Student: Which surface of the target does this binder cover? The target is a PurM-like C-terminal domain-containing protein from a Bacteroidales bacterium, possibly just one domain of it, and the binder is a small helical protein of 71 residues.
Target sequence: MIGRYTEEIAKMIPSAFKSKGHTIYLLGKLSDDAEGKINANLLTPLIEAIKDDLVESVCFLGESSLVNALVECSTPRTLGFDITTDSEMDEEEFLEGNCGYAALITLNAQQENPFVEMMFDSGVSLMLLGHVTKGSLRIDDRACGYIGDYMK
Starting binder: QRRASRLRFSRSARRHHRRLYERAIEKFKEEGEEEKSDEEIARKGLKEEYGDDEEDAIEKQIENFRDLGLL

Predicted structure:
Amino acid sequence: MIGRYTEEIAKMIPSAFKSKGHTIYLLGKLSDDAEGKINANLLTPLIEAIKDDLVESVCFLGESSLVNALVECSTPRTLGFDITTDSEMDEEEFLEGNCGYAALITLNAQQENPFVEMMFDSGVSLMLLGHVTKGSLRIDDRACGYIGDYMK
Amino acid sequence: QRRASRLRFSRSARRHHRRLYERAIEKFKEEGEEEKSDEEIARKGLKEEYGDDEEDAIEKQIENFRDLGLL
């Protein structure tokens, strides 16, 4: 199952956001499929991209919501996020719903074009969410505070 | 390259880039920066967002703004 492969990927690359200014992408589709079968096709191209040094961080959304994962990935280096939600989806479902082992990906400026091309050529769903900030939290222009309010 | 641009400039991506642009421009125009070009003001806003030391990220984002016709 996809969960076994997430453990192998965790050995290859960290889940924490590394630097302000990195771009945040959602890789795969958000889904009620707790086994993540809808997203199984992302694994091989993602591993190839990691080996090619095209990715800064990877966080799988197995049992975590998108918004919880964004906070968890931000806290280790006291960073934050500014994201835009999918207007075609109910916001609560997008931010707090089931994720089906989709993944949060961060990329630096040089990695973005080659990574996006590789995922497109491989047929893997990819959605730009936003960027890593130096601690502020924003969703759809709403100020949601600072990462320090969520750290303990 | 053209395929990557299609994914980078999807509907959600365009919405994000426009929001970031408008926030950067609006903040510093309110601080009396109206005599500078929109690009100079946007760079100032991005430096506040990312920090002065993230020059590659700032330039990439300026390129995104240009590609979308915001600059």

Tutor: It covers a helical face and the strands beside it. The target's helices offer greasy Val116 and Phe120 next to polar Glu112 and Asn113. Its strands offer Thr84, Leu128 and His131, with acidic Asp82, Asp140 and Asp141 nearby, and a loop adds Lys20. The binder's helices 1 and 2 lie over much of this, while helices 3 and 4 reach His131, Gly21 and Ala109. The structures and binding effects are all computer estimates, which only experiments could confirm. Each step mutates the reference, meaning the best design so far, and a mutation is kept only if the predictions favor it.

Student: Start with Leu20 to Ala. Leu20 is on the binder's helix 2 and packs against the target's His131. Is the mutant predicted to be a better binder than the reference?

Tutor: No, it's predicted to be a much poorer one, so Leu20 stays. The model no longer settles on a docked pose, so there are no new contacts to read. Ala probably leaves too little greasy surface to cover His131.

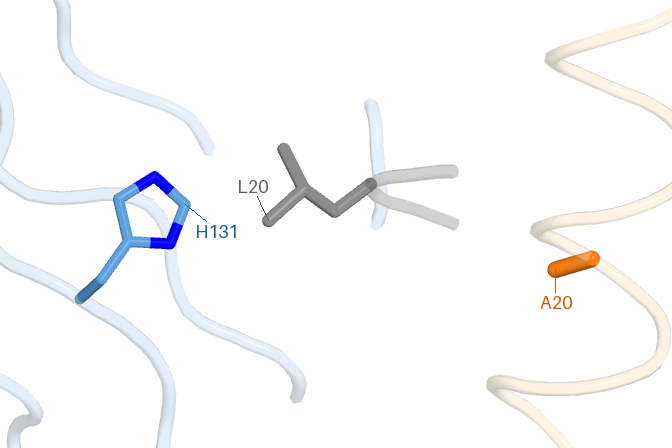
Leu20 to Ala near the target's His131, with the old side chain gray, the new one orange and the target blue. Dashes in these pictures mark polar contacts in a single prediction; some don't hold up in repeat predictions, and the text doesn't count them.

Student: Next, Arg14 to Ala with Glu49 to Leu. Arg14, on helix 2, has no steady contact. Glu49, on helix 3, hydrogen-bonds to the target's His131 but sits near its like-charged Asp82. Is the pair harmful or helpful to the predicted complex?

Tutor: Harmful, by prediction, and the reference is unchanged. Leu49 only grazes the target's Lys134, and the binder's Leu7 and Arg8 lose packing on the target's helices. Leu can't replace Glu's hydrogen bond, which may matter, but the two mutations aren't separated.

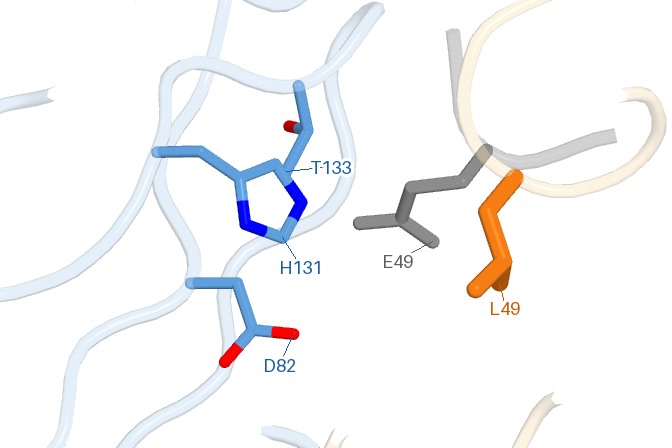
Glu49 to Leu, with the target's Asp82, His131 and Thr133.

Student: If we make Arg15 to Asn and His16 to Lys, do we lose predicted affinity? Both are on helix 2. Arg15 packs on the target's Thr84 and hydrogen-bonds to the backbone of Thr85. His16 nestles among Asp82, Ile83, Thr84, Leu128 and Gly130, with hydrogen bonds to Thr84 and His131.

Tutor: Yes, predicted affinity falls a long way, and neither mutation is kept. No dependable pose remains. Two well-connected residues change together, so the blame can't be divided. One guess is that a flexible, charged Lys fits His16's crowded spot poorly.

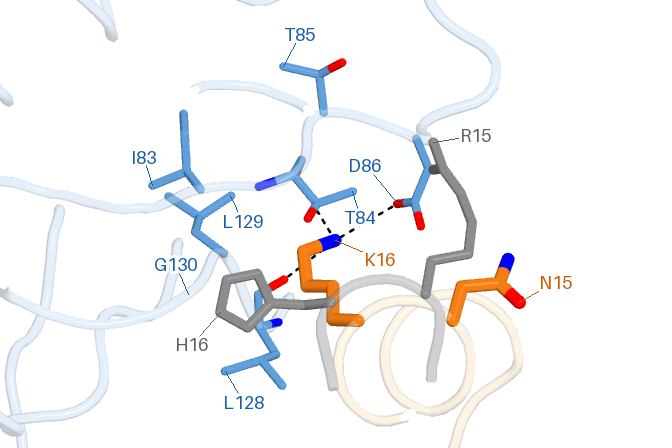
Arg15 to Asn and His16 to Lys, beside the target's Ile83, Thr84, Leu128 and Gly130.

Student: Suppose Arg15 alone becomes Tyr, giving up that hold on Thr84 and Thr85. Would that be a predicted upgrade for binding?

Tutor: No, a predicted downgrade, so Arg15 remains. Tyr15 makes only slight contact with the target's Thr84, and the binder's Arg8 stops packing on Asn113. The bulky, rigid ring probably doesn't settle here as Arg does.

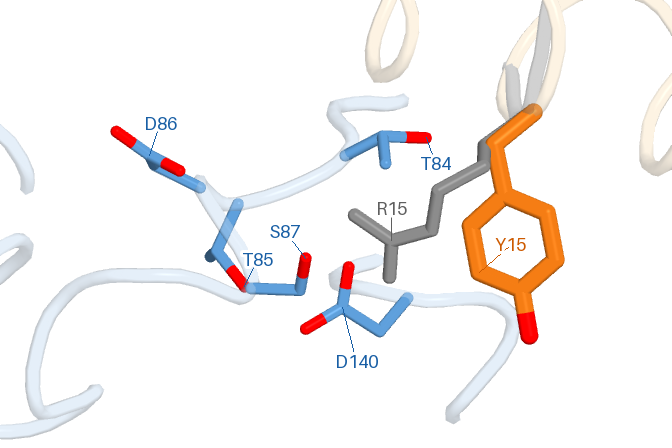
Arg15 to Tyr, with the target's Thr84, Thr85 and Asp140.

Student: Now Leu20 to Lys with Glu49 to Gln. In the reference, both residues touch the target's His131. Is the double mutant a better binder, by prediction?

Tutor: No, it's far poorer in the predictions, and the reference holds. Again the pose is lost. Putting a charge where greasy Leu20 sat is a plausible cause, since trimming that residue to Ala also does badly, but Gln49 could contribute.

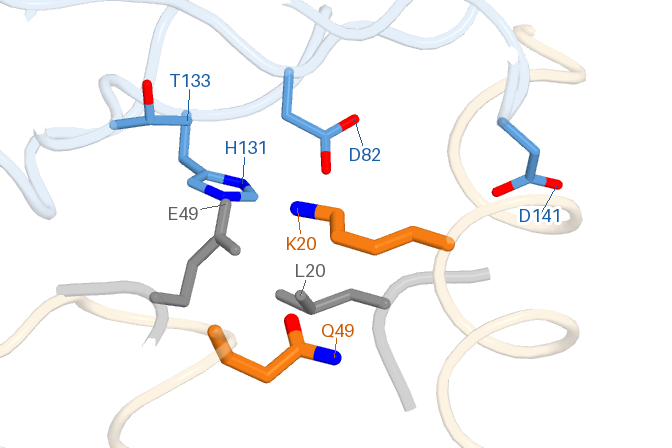
Leu20 to Lys and Glu49 to Gln, near the target's Asp82, His131 and Asp141.

Student: Lys60 to Glu moves us to helix 4. Lys60 packs on the target's Ala109 and Glu112 and hydrogen-bonds to Asn113. Is the mutation harmful or helpful to the predicted complex?

Tutor: Harmful, according to the model, so Lys60 is retained. Glu60 still packs on Ala109 but now sits close to the target's Glu112. Two negative charges side by side likely repel, where Lys offered a positive partner.

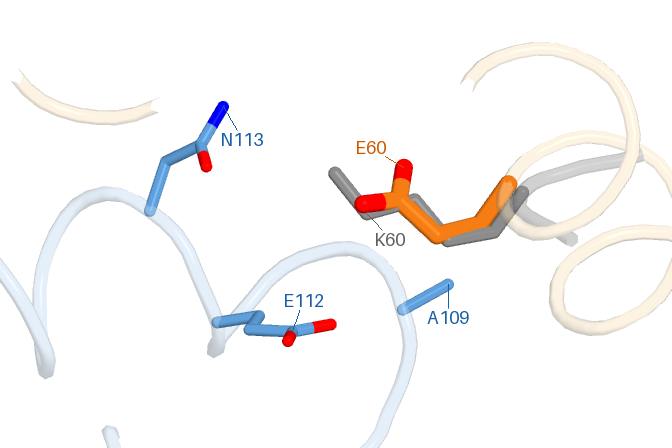
Lys60 to Glu, with the target's Ala109, Glu112 and Asn113.

Student: If Arg15 becomes Trp, again replacing the contacts with Thr84 and Thr85, do we lose predicted affinity?

Tutor: Yes, some is predicted to go, and Arg15 stays. Trp15 just brushes the target's Thr84, much as Tyr did, although the binder's Arg19 gains a hydrogen bond to Thr84. A large aromatic ring again seems a poor fit.

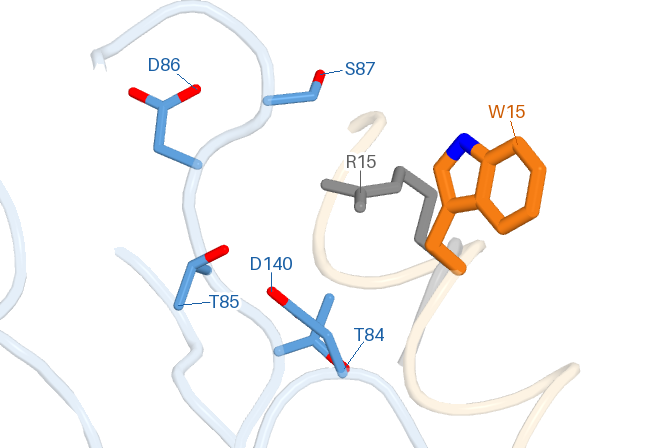
Arg15 to Trp, with the target's Thr84, Thr85 and Asp140.

Student: Suppose someone swaps in Arg8 to Val and Glu49 to Gln. Arg8, on helix 1, packs on the target's Glu112 and Asn113 and hydrogen-bonds to Asn113. Glu49 bonds to His131. Is that a predicted upgrade?

Tutor: No, a steep predicted downgrade, and the reference carries on. Val8 holds nothing steadily, and Gln49 has only light contacts around His131. Val lacks the charge and reach that suit Glu112 and Asn113, which probably hurts, though Gln49 may share the blame.

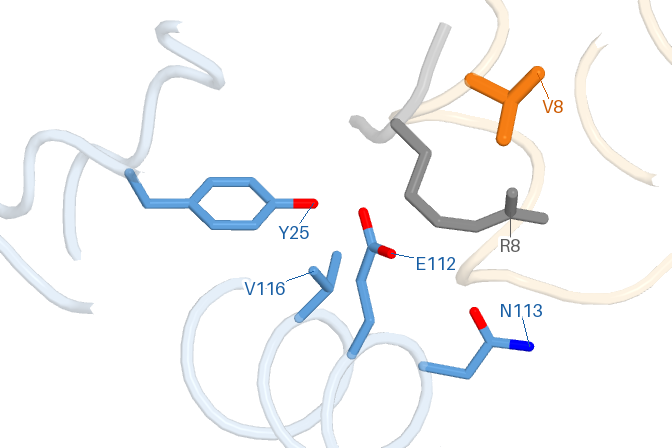
Arg8 to Val, with the target's Glu112, Asn113 and Val116.

Student: Next come two neighbors on helix 3, Glu49 to Trp and Tyr50 to Leu. Glu49 bonds to the target's His131, and Tyr50 packs on Gly21 and His131. Is this version predicted to bind better than the reference?

Tutor: No, it's predicted to bind worse, so both residues stay. Trp49 merely skims Lys134, and Leu50 touches Lys20, Gly21 and His131 only lightly. Losing Tyr50's flat ring against His131 may be part of it, but the pair can't be untangled.

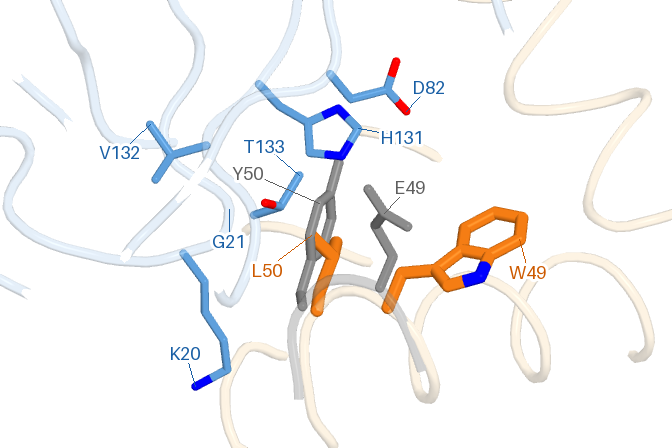
Glu49 to Trp and Tyr50 to Leu, around the target's Lys20, Gly21 and His131.

Student: Leu7 to Phe is on helix 1, where Leu7 packs on the target's Val116 and Phe120. Helpful or harmful to the predicted complex?

Tutor: Helpful, by prediction, and Phe7 joins the reference. It keeps both contacts and adds packing on the target's Leu126. The larger greasy ring probably fills this pocket better, even though the binder's Arg19 loses its salt bridge to Asp140.

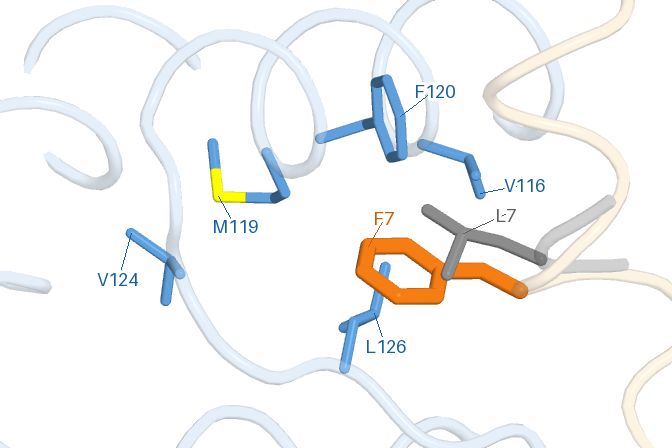
Leu7 to Phe, with the target's Val116, Phe120 and Leu126.

Student: With Phe7 in place, take Arg3 to Val, also on helix 1. Arg3 lies against the target's Phe120. Do we lose predicted affinity?

Tutor: Yes, it's expected to drop, so Arg3 stays. Val3 still packs on Phe120, but the binder's Ala4 and Arg8 lose contacts with Glu117, Asn113 and Val116. The shorter, uncharged side chain may support this edge less well.

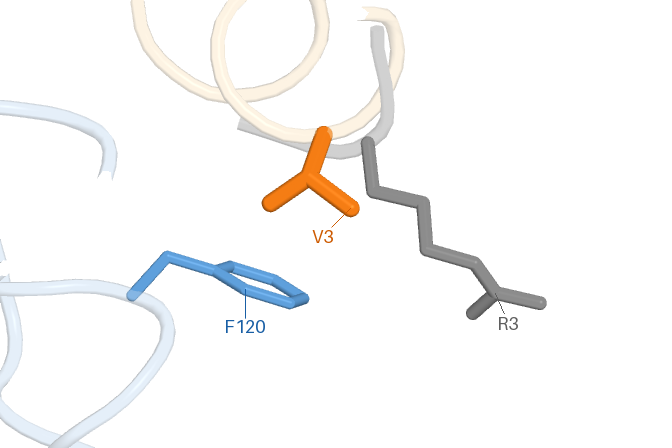
Arg3 to Val, beside the target's Phe120.

Student: Suppose Arg15 becomes Leu and Tyr50 becomes Phe. Arg15 now packs on the target's Thr84, bonds to the backbone of Thr85 and forms a salt bridge with Asp140. Tyr50 packs on Gly21 and His131, with a backbone hydrogen bond to Lys20. Is the pair a predicted upgrade?

Tutor: Yes, an upgrade in the predictions, and both mutations enter the reference. Leu15 keeps the packing on Thr84, and Phe50 keeps Gly21 and His131. The binder's Arg19 now pairs with Asp140, and Arg23 with Asp82 and Asp141, while Glu49 loses a salt bridge to Arg138. Perhaps removing one Arg frees the acidic residues for the others, but neither mutation can claim the gain alone.

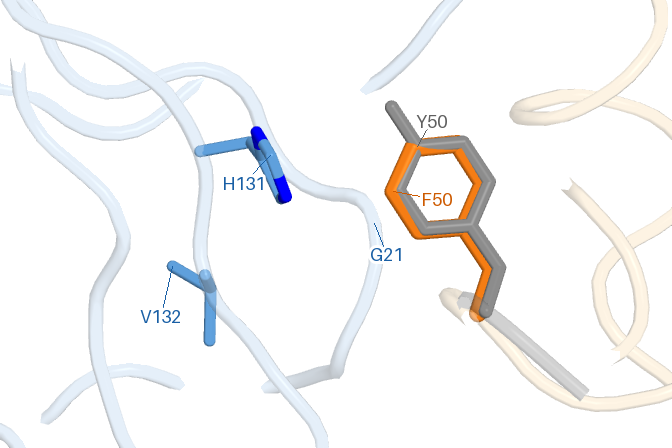
Tyr50 to Phe, with the target's Gly21 and His131.

Student: Back to Arg8, this time to Tyr. Arg8 packs on the target's Glu112, Asn113 and Val116 and hydrogen-bonds to Asn113. Is the mutant a better binder, by prediction?

Tutor: No, a much poorer one, and Arg8 stays. Tyr8 finds no lasting contact, the binder's Ala4 and Phe7 come away from Phe120, and Lys60 loses its salt bridge to Glu112. Like Val, Tyr lacks the positive charge that suits Glu112.

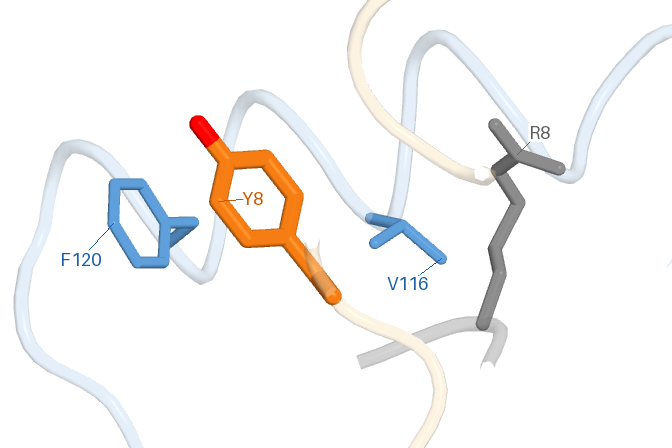
Arg8 to Tyr, near the target's Val116 and Phe120, with the old binder laid onto the new pose.

Student: His17 to Asn is on helix 2, where His17 has only a light touch on the target's Leu128. Harmful or helpful to the modelled complex?

Tutor: Harmful, and strongly so in the predictions, so His17 is kept. Asn17 has no steady contact. The binder's Arg8 loses its hold on Glu112 and its bond to Asn113, yet His16 gains packing on Leu128. So little contact at position 17 doesn't explain so large a drop.

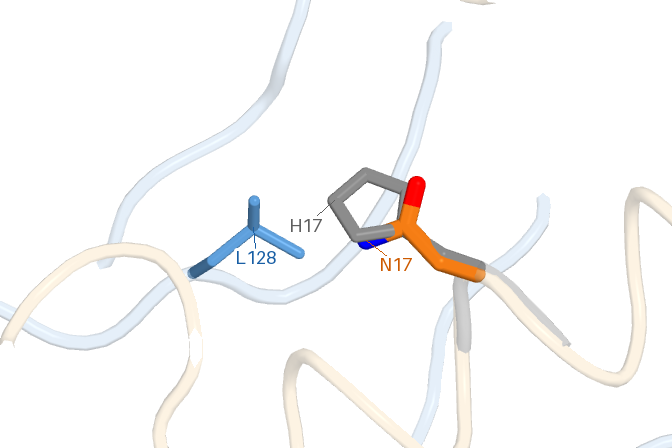
His17 to Asn, near the target's Leu128.

Student: If we make Ser12 to Asn, also on helix 2, do we lose predicted affinity? Ser12 lightly touches the target's Thr84, Met127 and Leu128.

Tutor: Yes, the model expects a loss, and Ser12 remains. That's surprising, because Asn12 gains hydrogen bonds to the backbone of Thr84 and Leu128. Lys60 does lose its salt bridge to Glu112, but the contacts don't give a clear reason.

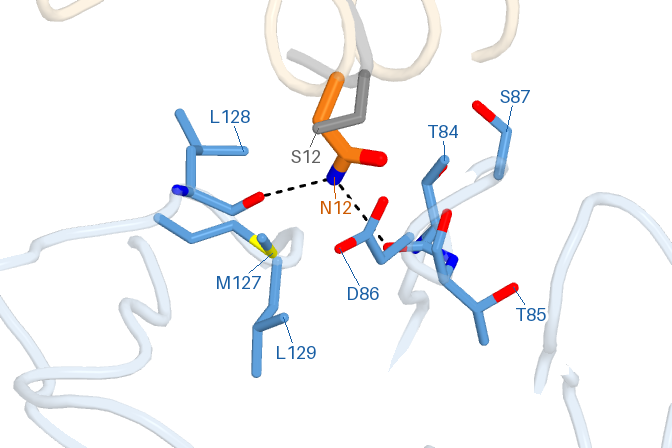
Ser12 to Asn, with the target's Thr84, Met127 and Leu128.

Student: Suppose someone swaps in Leu20 to Asn and Glu48 to Gln. Leu20 packs on the target's His131, and Glu48, on helix 3, uses its backbone to bond to Lys134. A predicted upgrade?

Tutor: No, a predicted downgrade, so the reference stands. Asn20 scarcely meets His131, while Gln48 keeps the backbone bond. Swapping a greasy side chain for a polar one at position 20 is the likelier problem, though the pair isn't separated.

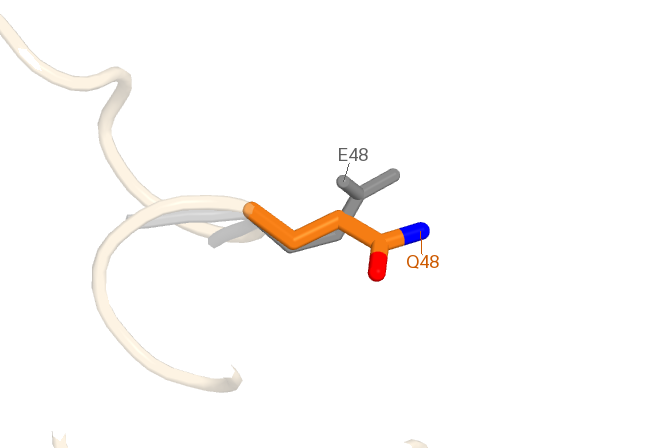
Glu48 to Gln, where no target residue is close enough to be drawn.

Student: Now Gln1 to Ser with Ser12 to Asn. Gln1, in the loop before helix 1, lightly touches the target's Glu117, and Ser12 grazes Thr84, Met127 and Leu128. Is this predicted to be the better binder?

Tutor: No, it comes out poorer, and neither mutation is kept. Ser1 gains a backbone hydrogen bond to Glu117, and Asn12 bonds to the backbone of Thr84 and Leu128 and packs on Met127. As with Asn12 alone, added contacts don't bring a better prediction, and the reason is unclear.

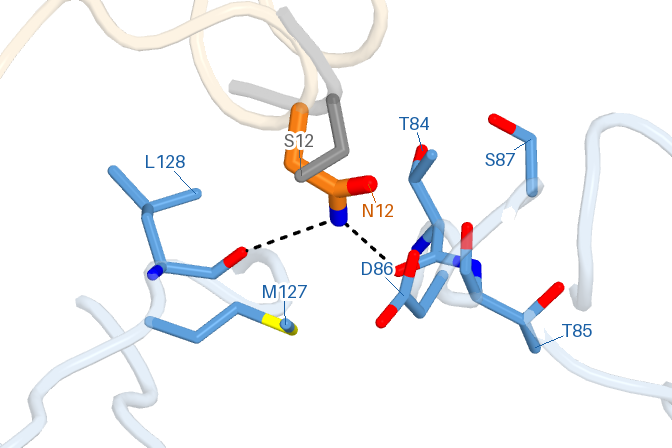
Ser12 to Asn, with the target's Thr84, Met127 and Leu128, from the version that also has Gln1 to Ser.

Student: Take His17 to Gly with Phe50 back to Tyr. His17 barely reaches the target's Leu128, and Phe50 packs on Gly21 and His131. Helpful or harmful to the predicted complex?

Tutor: Harmful, by a wide predicted margin, so both residues stay. The model finds no dependable pose. Gly tends to loosen helices, which may matter in helix 2, but the return to Tyr50 could contribute too.

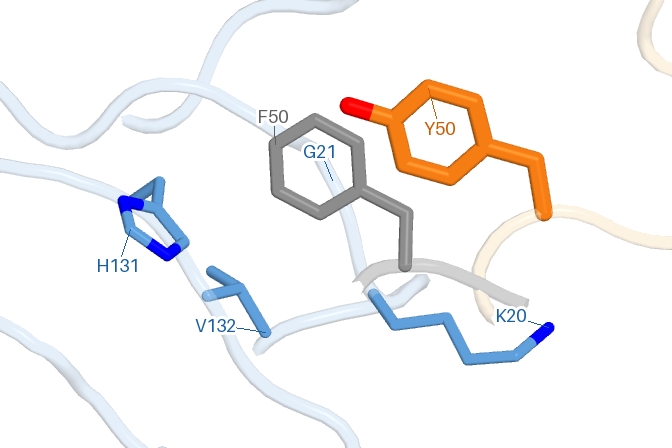
Phe50 to Tyr, with the target's Lys20, Gly21 and His131, laid onto the reference's pose.

Student: So which design is the overall best?

Tutor: The reference carrying Leu7 to Phe, Arg15 to Leu and Tyr50 to Phe. It's predicted to bind far better than the starting design.
Final binder: QRRASRFRFSRSARLHHRRLYERAIEKFKEEGEEEKSDEEIARKGLKEEFGDDEEDAIEKQIENFRDLGLL

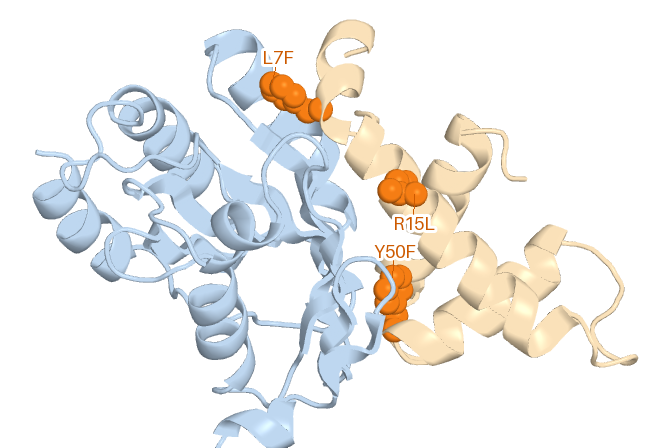
The whole final complex, with the target pale blue, the binder pale orange and the changed side chains as orange spheres.

Student: What does this target want from a binder?

Tutor: The predictions favor a greasy ring at position 7, against the target's Val116, Phe120 and Leu126. They favor Leu at position 20 over His131, where Ala alone fails badly and Lys and Asn do poorly in pairs. Arg8 and Lys60 should stay positive beside Glu112 and Asn113, and Arg3 is also worth keeping. At position 15, Tyr and Trp each do worse than Arg. Leu does well there, but only alongside Phe50, so credit for that gain stays shared. An aromatic residue at position 50 suits Gly21 and His131, with Phe perhaps better than Tyr. Keep His16 in its crowded spot and Glu49 near His131, though their replacements were only tried in company. Avoid negative charge near Glu112, and leave Ser12 and His17 alone, even though their contacts don't explain why. New hydrogen bonds at position 12 don't improve the prediction, so more contacts needn't mean a better design.